Antibody Fv design against a Clostridioides difficile DUF4250 protein

The target was a DUF4250 domain-containing protein from Clostridioides difficile, possibly a single domain of it. The site was mostly helical, made up of the N-terminal stretch and a helical patch farther along the chain.

Target sequence: MDRYTFDNLPIKEQIQYINNKLLEGNTLTNTCKDIGIGRTTIRNRFKQHGYEFNPTKKLYISIIEVVELESSSKVVRATLAMTIL

Starting design: VH: EVQLQESGPSLVKPSQTLSLTCSVTGDSVTSGMWSWIRKFPGNKLEYMGYIDWDGDTRYHPSLKSRISITRDTSKNQYYLQLNSVTTEDTATYYCARGSMEYWGQGTSVTVSS VL: DIVLTQSPATLSVTPGDSVSLSCRASQSVSQYLHWYQQKSHESPRLLIKYATTLMSGIPSRFSGSGSGTDFTLSINSVETEDFGMYFCQQLAKFPGTFGGGTKLEIK

All structures and changes in binding came from computation, not measurement. Numbering is sequential along each chain. Binder residues are marked VH or VL, and unmarked residues are the target's.

In the starting design, VH M33, VH Y47, VH Y50, VL L91 and VL F94 surrounded target Y4, while CDR-H2 faced the charged residues D2, R3, D7 and R45.

1. VH W53→S and VL F94→G replaced a tryptophan lying against D7 and R45 and a phenylalanine lying against Y4. Computed binding fell steeply relative to the start. The mutant could not be placed reliably on the target, perhaps because Y4 had lost an aromatic neighbour.

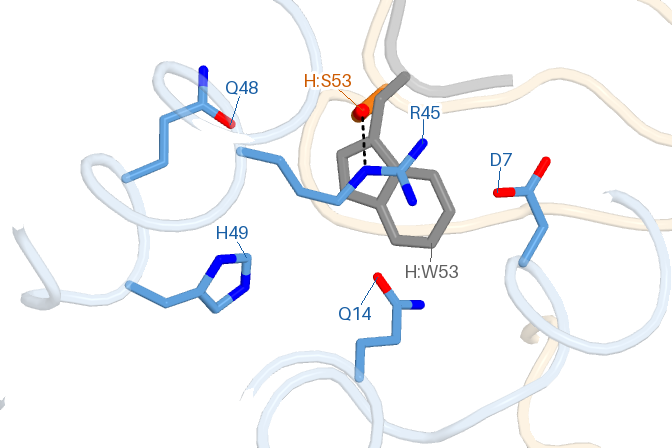
VH W53→S near target D7, R45 and Q48, with the old side chain gray, the new one orange and target residues blue. In every panel, a dashed line is a polar contact in that particular model; the text counts only contacts that most of the models share.

2. VH T30, hydrogen-bonded to Q48, and VL G96, which grazed Y4, were changed by VH T30→P and VL G96→E. The pair was predicted to be very harmful. No dependable pose emerged; glutamate may have crowded Y4, or proline may have strained CDR-H1.

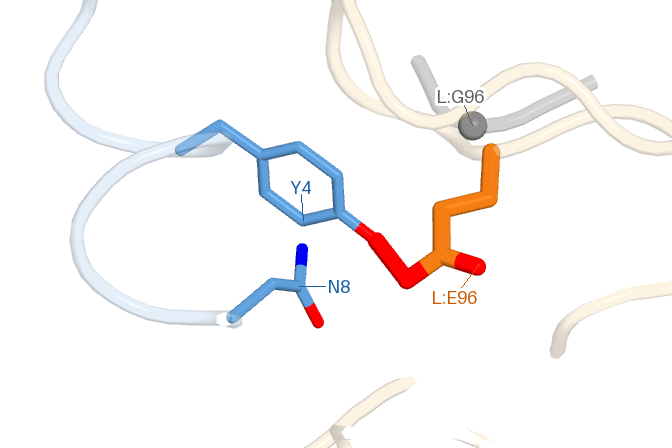
VL G96→E beside target Y4 and N8.

3. This mutant carried VL Y32→F, VL Y50→I and VL F94→Q. The old rings touched T5, L9 and Y4 respectively, and VL Y50 also hydrogen-bonded to the N8 backbone. Computed binding went far down. The pose was uncertain, but losing two rings and a backbone hydrogen bond was a plausible cause.

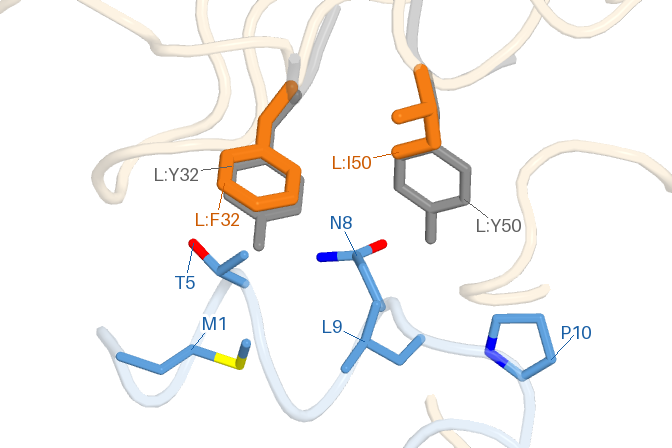
VL Y32→F and VL Y50→I, laid onto the earlier pose, with target T5, N8 and L9.

4. VH Y50→V, VH W53→Y, VH D54→L and VL Q89→Y came together. VH Y50 had rested on Y4, VH W53 had met D7 and R45, VH D54 had hydrogen-bonded to T41, and VL Q89 had brushed Y4. A large loss of binding was predicted. Without a credible pose, reshaping the pocket around Y4 was only one possible reason.

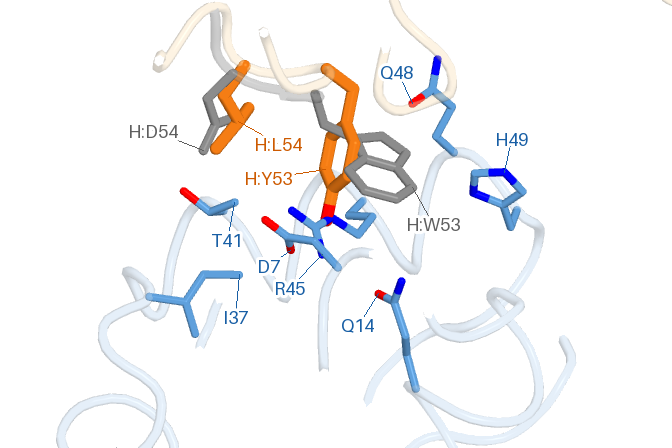
VH W53→Y and VH D54→L, laid onto the earlier pose, with target D7, T41 and R45.

5. VH D52→Y replaced an aspartate that formed a salt bridge with R3 but sat near the like charge of D7. It came with VL A92→N, at a backbone hydrogen bond to T5, and VL G96→S, at the edge of Y4. Computed binding went down, leaving the start as the running best. No pose was trustworthy; all three residues had grown, so crowding was possible.

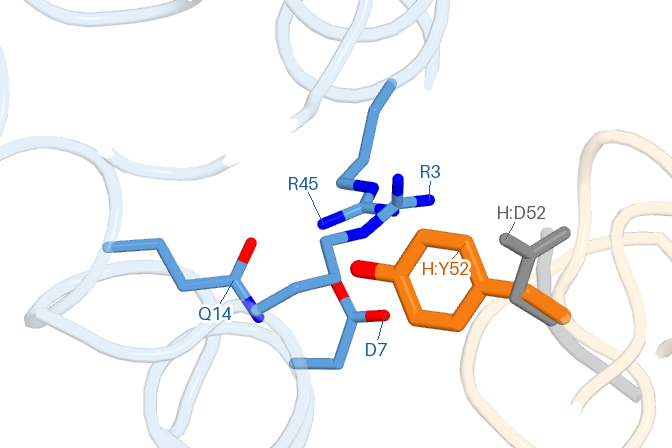
VH D52→Y, laid onto the earlier pose, with target R3 and D7.

6. VH T30→G, VH D52→T, VH W53→S and VL A92→G altered, in order, the hydrogen-bond partner of Q48, the acid near R3 and D7, the ring against D7 and R45, and a backbone partner of T5. Computed binding went up, and the mutant became the running best. The glycines bonded to Q48 and T5 through their backbones, VH T52 settled against D7, and VH S53 only skimmed R45 and Q48. VH Y50 gained packing and a hydrogen bond with D7, while VH D54 traded its hydrogen bond to T41 for a salt bridge with R45. Less charge and bulk near D7 probably let CDR-H2 fit better, though no single mutation could be credited.

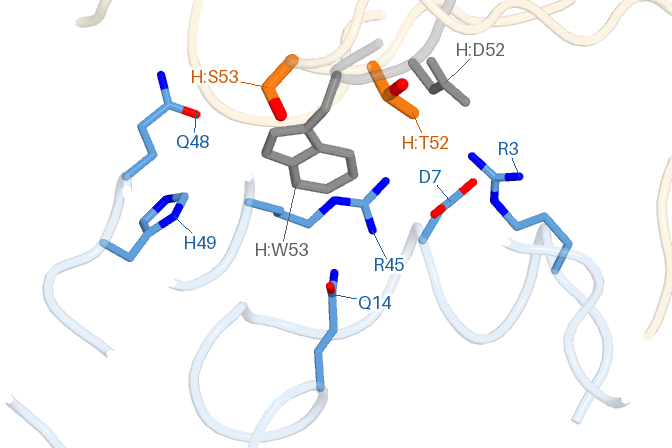
VH W53→S and VH D52→T with target R3, D7 and R45.

7. VH R58→Q removed an arginine that paired with D2 and leaned on R3, and VL Q89→E replaced a hydrogen-bond partner of Y4. Together they were predicted to be helpful, and both were carried forward. VH Q58 made only faint contact with R3 and Y4, as did VL E89 with Y4, and VL Y50 lost its packing against L9. These contacts did not explain the gain.

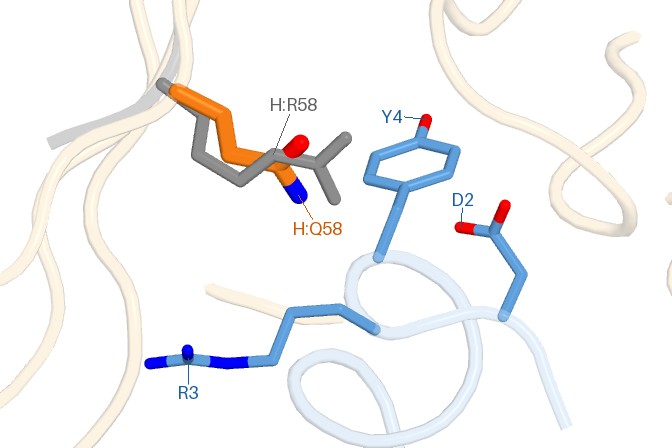
VH R58→Q with target D2, R3 and Y4.

8. In CDR-H1, VH V29→I, VH S31→N and VH W34→V were combined. Of the old residues, only VH S31 held the target steadily, by a hydrogen bond to H49. Computed binding rose, and all three mutations entered the running best. VH N31 hydrogen-bonded to the backbone of D7, N8 and L9. The VH G30 backbone switched from Q48 to H49, VH D54 pressed against R45, and VL Y50 regained L9. An amide both donates and accepts hydrogen bonds, which likely suited this exposed backbone, although the other mutations may have helped position the loop.

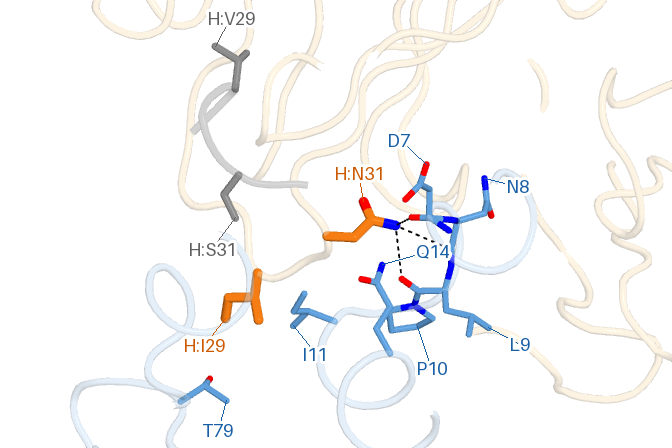
VH S31→N and VH V29→I with target D7, N8 and L9, the old binder laid onto the new pose.

9. VH N31→K and VL Y32→R put positive charges in place of the backbone-binding asparagine and the ring against T5. The combination was predicted to be strongly harmful. VL R32 still met T5, but VH K31 merely grazed H49; VH D54 lost T41, and VL Y50 lost L9 and P10. Lysine probably could not reproduce the amide's hydrogen bonds.

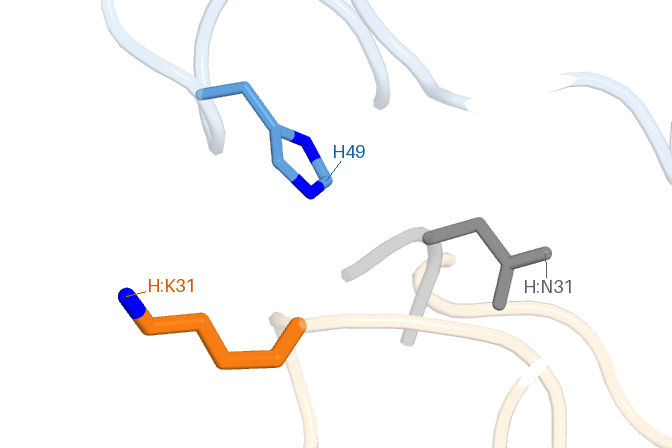
VH N31→K with target H49, the old binder laid onto the new pose.

10. VH N31→H changed the same asparagine, and VH Y50→R replaced a tyrosine that touched Y4 and hydrogen-bonded to D7. Computed binding dropped sharply. VH H31 made only glancing contacts, VH M33 lost Y4, and VH D54 packed less against R45. VH R50 formed a salt bridge with D7 but lay near the positive R3, so repulsion and the lost backbone bonds likely outweighed the new pairing.

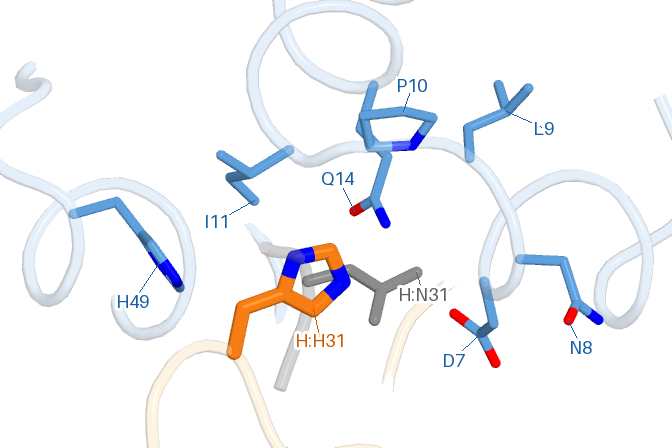
VH N31→H with target D7, Q14 and H49.

11. The reversions VH N31→S and VL E89→Q were joined by VH T52→N and VH S53→P. Previously, VH N31 had held the D7–L9 backbone, VH T52 had touched D7, and the other two had scarcely reached the target. The set was predicted to be harmful. VH N52 hydrogen-bonded to D7 and VL Q89 to Y4, but VH S31 only brushed H49, VH P53 had no steady contact, and VH D54 lost R45. The new bonds apparently did not make up for the missing backbone bonds and salt bridge.

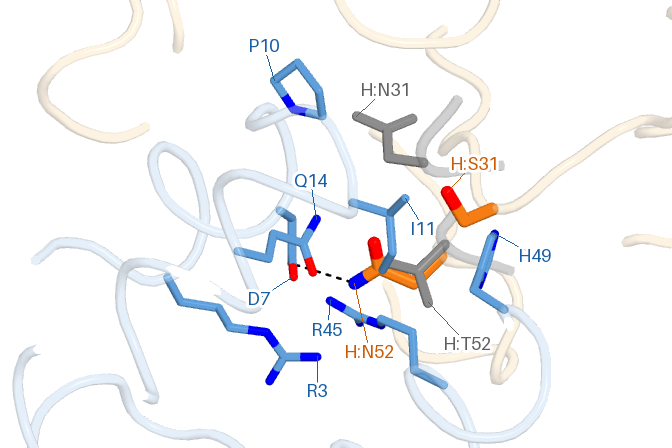
VH N31→S and VH T52→N with target D7, R45 and H49.

12. VH G30→T, VH N31→S and VH Q58→R restored starting residues at positions that had bonded to H49, held the D7–L9 backbone and skimmed R3 and Y4. Alongside them, VH M33→I changed a side chain spanning Y4, D7 and N8. Computed binding declined. VH R58 recovered its salt bridge with D2 and VH S31 touched H49, but VH T30 had no steady contact, VH I33 missed Y4, and VL Y50 left L9 and P10. A looser hold by CDR-H1 was a likely cause.

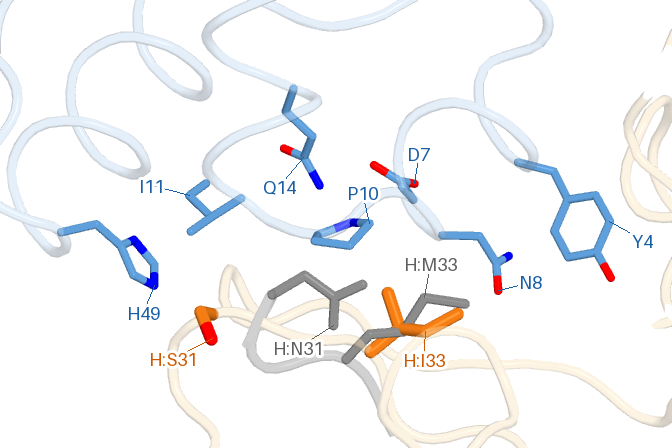
VH N31→S and VH M33→I with target Y4, D7, N8 and H49.

13. VH G30→N, VH Y50→F and VH D56→G altered the glycine bonded to H49, the tyrosine bonded to D7 and an aspartate paired with R3. The predicted harm was large. The pose was unresolved, but deleting the hydroxyl and the carboxylate would have removed two polar links at once.

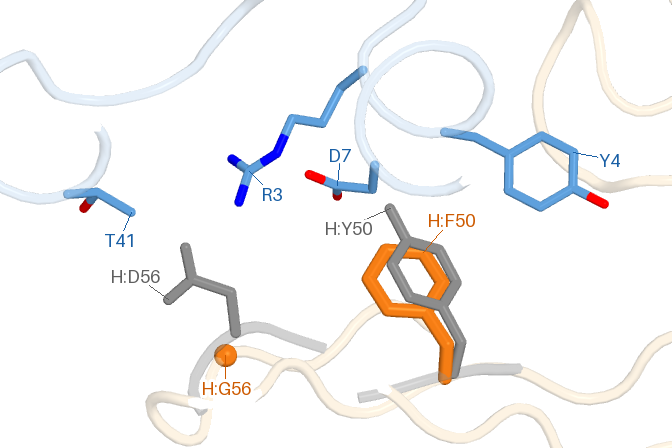
VH Y50→F and VH D56→G, laid onto the earlier pose, with target R3, Y4 and D7.

14. VH D54→V replaced the acid that touched T41 and paired with R45, and VL G96→M added a side chain at the edge of Y4. Computed binding went down heavily. No convincing pose was found; a lost salt bridge or crowding of Y4 could have been responsible.

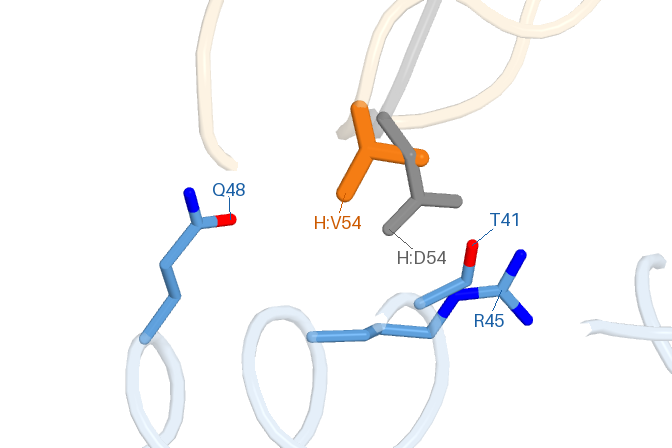
VH D54→V, laid onto the earlier pose, with target T41 and R45.

15. VH D54→P changed the same partner of T41 and R45, while VL Y32→L changed the ring against T5. This pair was predicted to be very harmful. The binder's placement was unclear, but proline, like valine, offered R45 no opposite charge, which may have contributed.

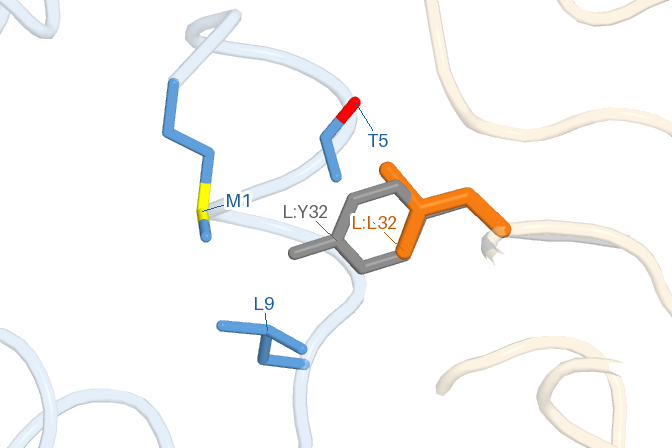
VL Y32→L, laid onto the earlier pose, with target M1, T5 and L9.

16. VH G30→D, at the backbone bond to H49, accompanied VL L91→M and VL F94→S. Both VL residues had flanked Y4, and the leucine had also met T5 and N8. Computed binding fell a long way. VL M91 kept the leucine's contacts, VL S94 bonded to D2 through its own backbone, and VH D30 hardly reached I11 and H49. Although Y4 gained a hydrogen bond with VL E89, it lost both the phenyl ring and VH M33, suggesting that its nonpolar cover mattered more.

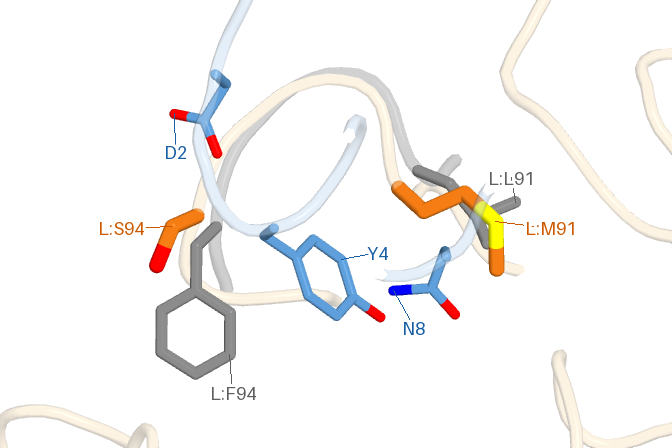
VL L91→M and VL F94→S with target D2, Y4 and N8.

17. VH T52→D, VH S53→D and VH D56→E changed residues that touched D7, skimmed R45 and Q48, and paired with R3. With them, VL Y50→R replaced the ring along N8, L9 and P10. Computed binding was far lower. No reliable pose resulted; repulsion between the added acids and D7, or the loss of the ring, may have been to blame.

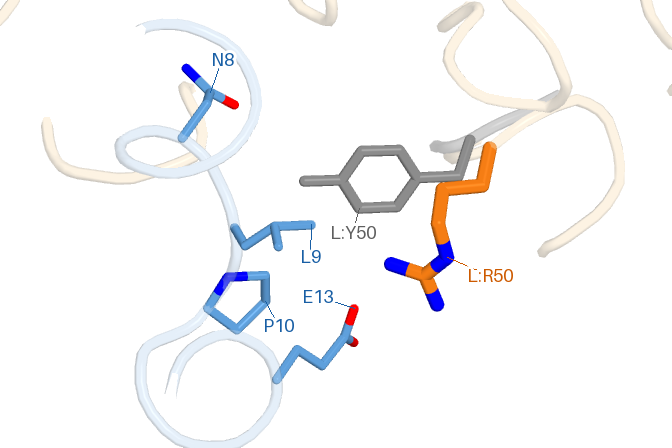
VL Y50→R, laid onto the earlier pose, with target N8, L9 and P10.

The best design overall was mutant 8, which had a confidently modelled interface and was predicted to bind far better than the start. It carried V29→I, T30→G, S31→N, W34→V, D52→T, W53→S and R58→Q in VH, and Q89→E and A92→G in VL.

Final design: VH: EVQLQESGPSLVKPSQTLSLTCSVTGDSIGNGMVSWIRKFPGNKLEYMGYITSDGDTQYHPSLKSRISITRDTSKNQYYLQLNSVTTEDTATYYCARGSMEYWGQGTSVTVSS VL: DIVLTQSPATLSVTPGDSVSLSCRASQSVSQYLHWYQQKSHESPRLLIKYATTLMSGIPSRFSGSGSGTDFTLSINSVETEDFGMYFCEQLGKFPGTFGGGTKLEIK

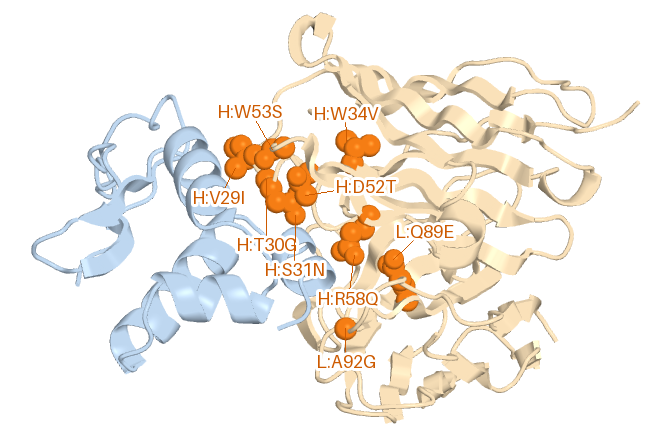
The final complex, target pale blue and binder pale orange, with side chains that differ from the start as orange spheres.

Because mutations always came in groups, preferences at single positions remained inferences. The predictions favored an aromatic and nonpolar enclosure for target Y4, built from VH M33, VH Y47, VH Y50, VL L91 and VL F94. They also favored neutral hydrogen-bonding groups along the D7–L9 backbone, notably VH N31, accompanied by VH S99 and VL Y50. T5 was held by the VL Y32 ring and the backbones of VL L91 and VL G92, and H49 by the VH G30 backbone.

At the charged patch, the predictions favored acids facing the arginines, VH D54 for R45 and VH D56 for R3. D7 was best served by the VH Y50 hydroxyl and a small, neutral VH T52, with a small VH S53 alongside. The predictions went against mutants that replaced VH N31, stripped rings from around Y4, made VH D54 nonpolar, added acids near D7 or enlarged VL G96.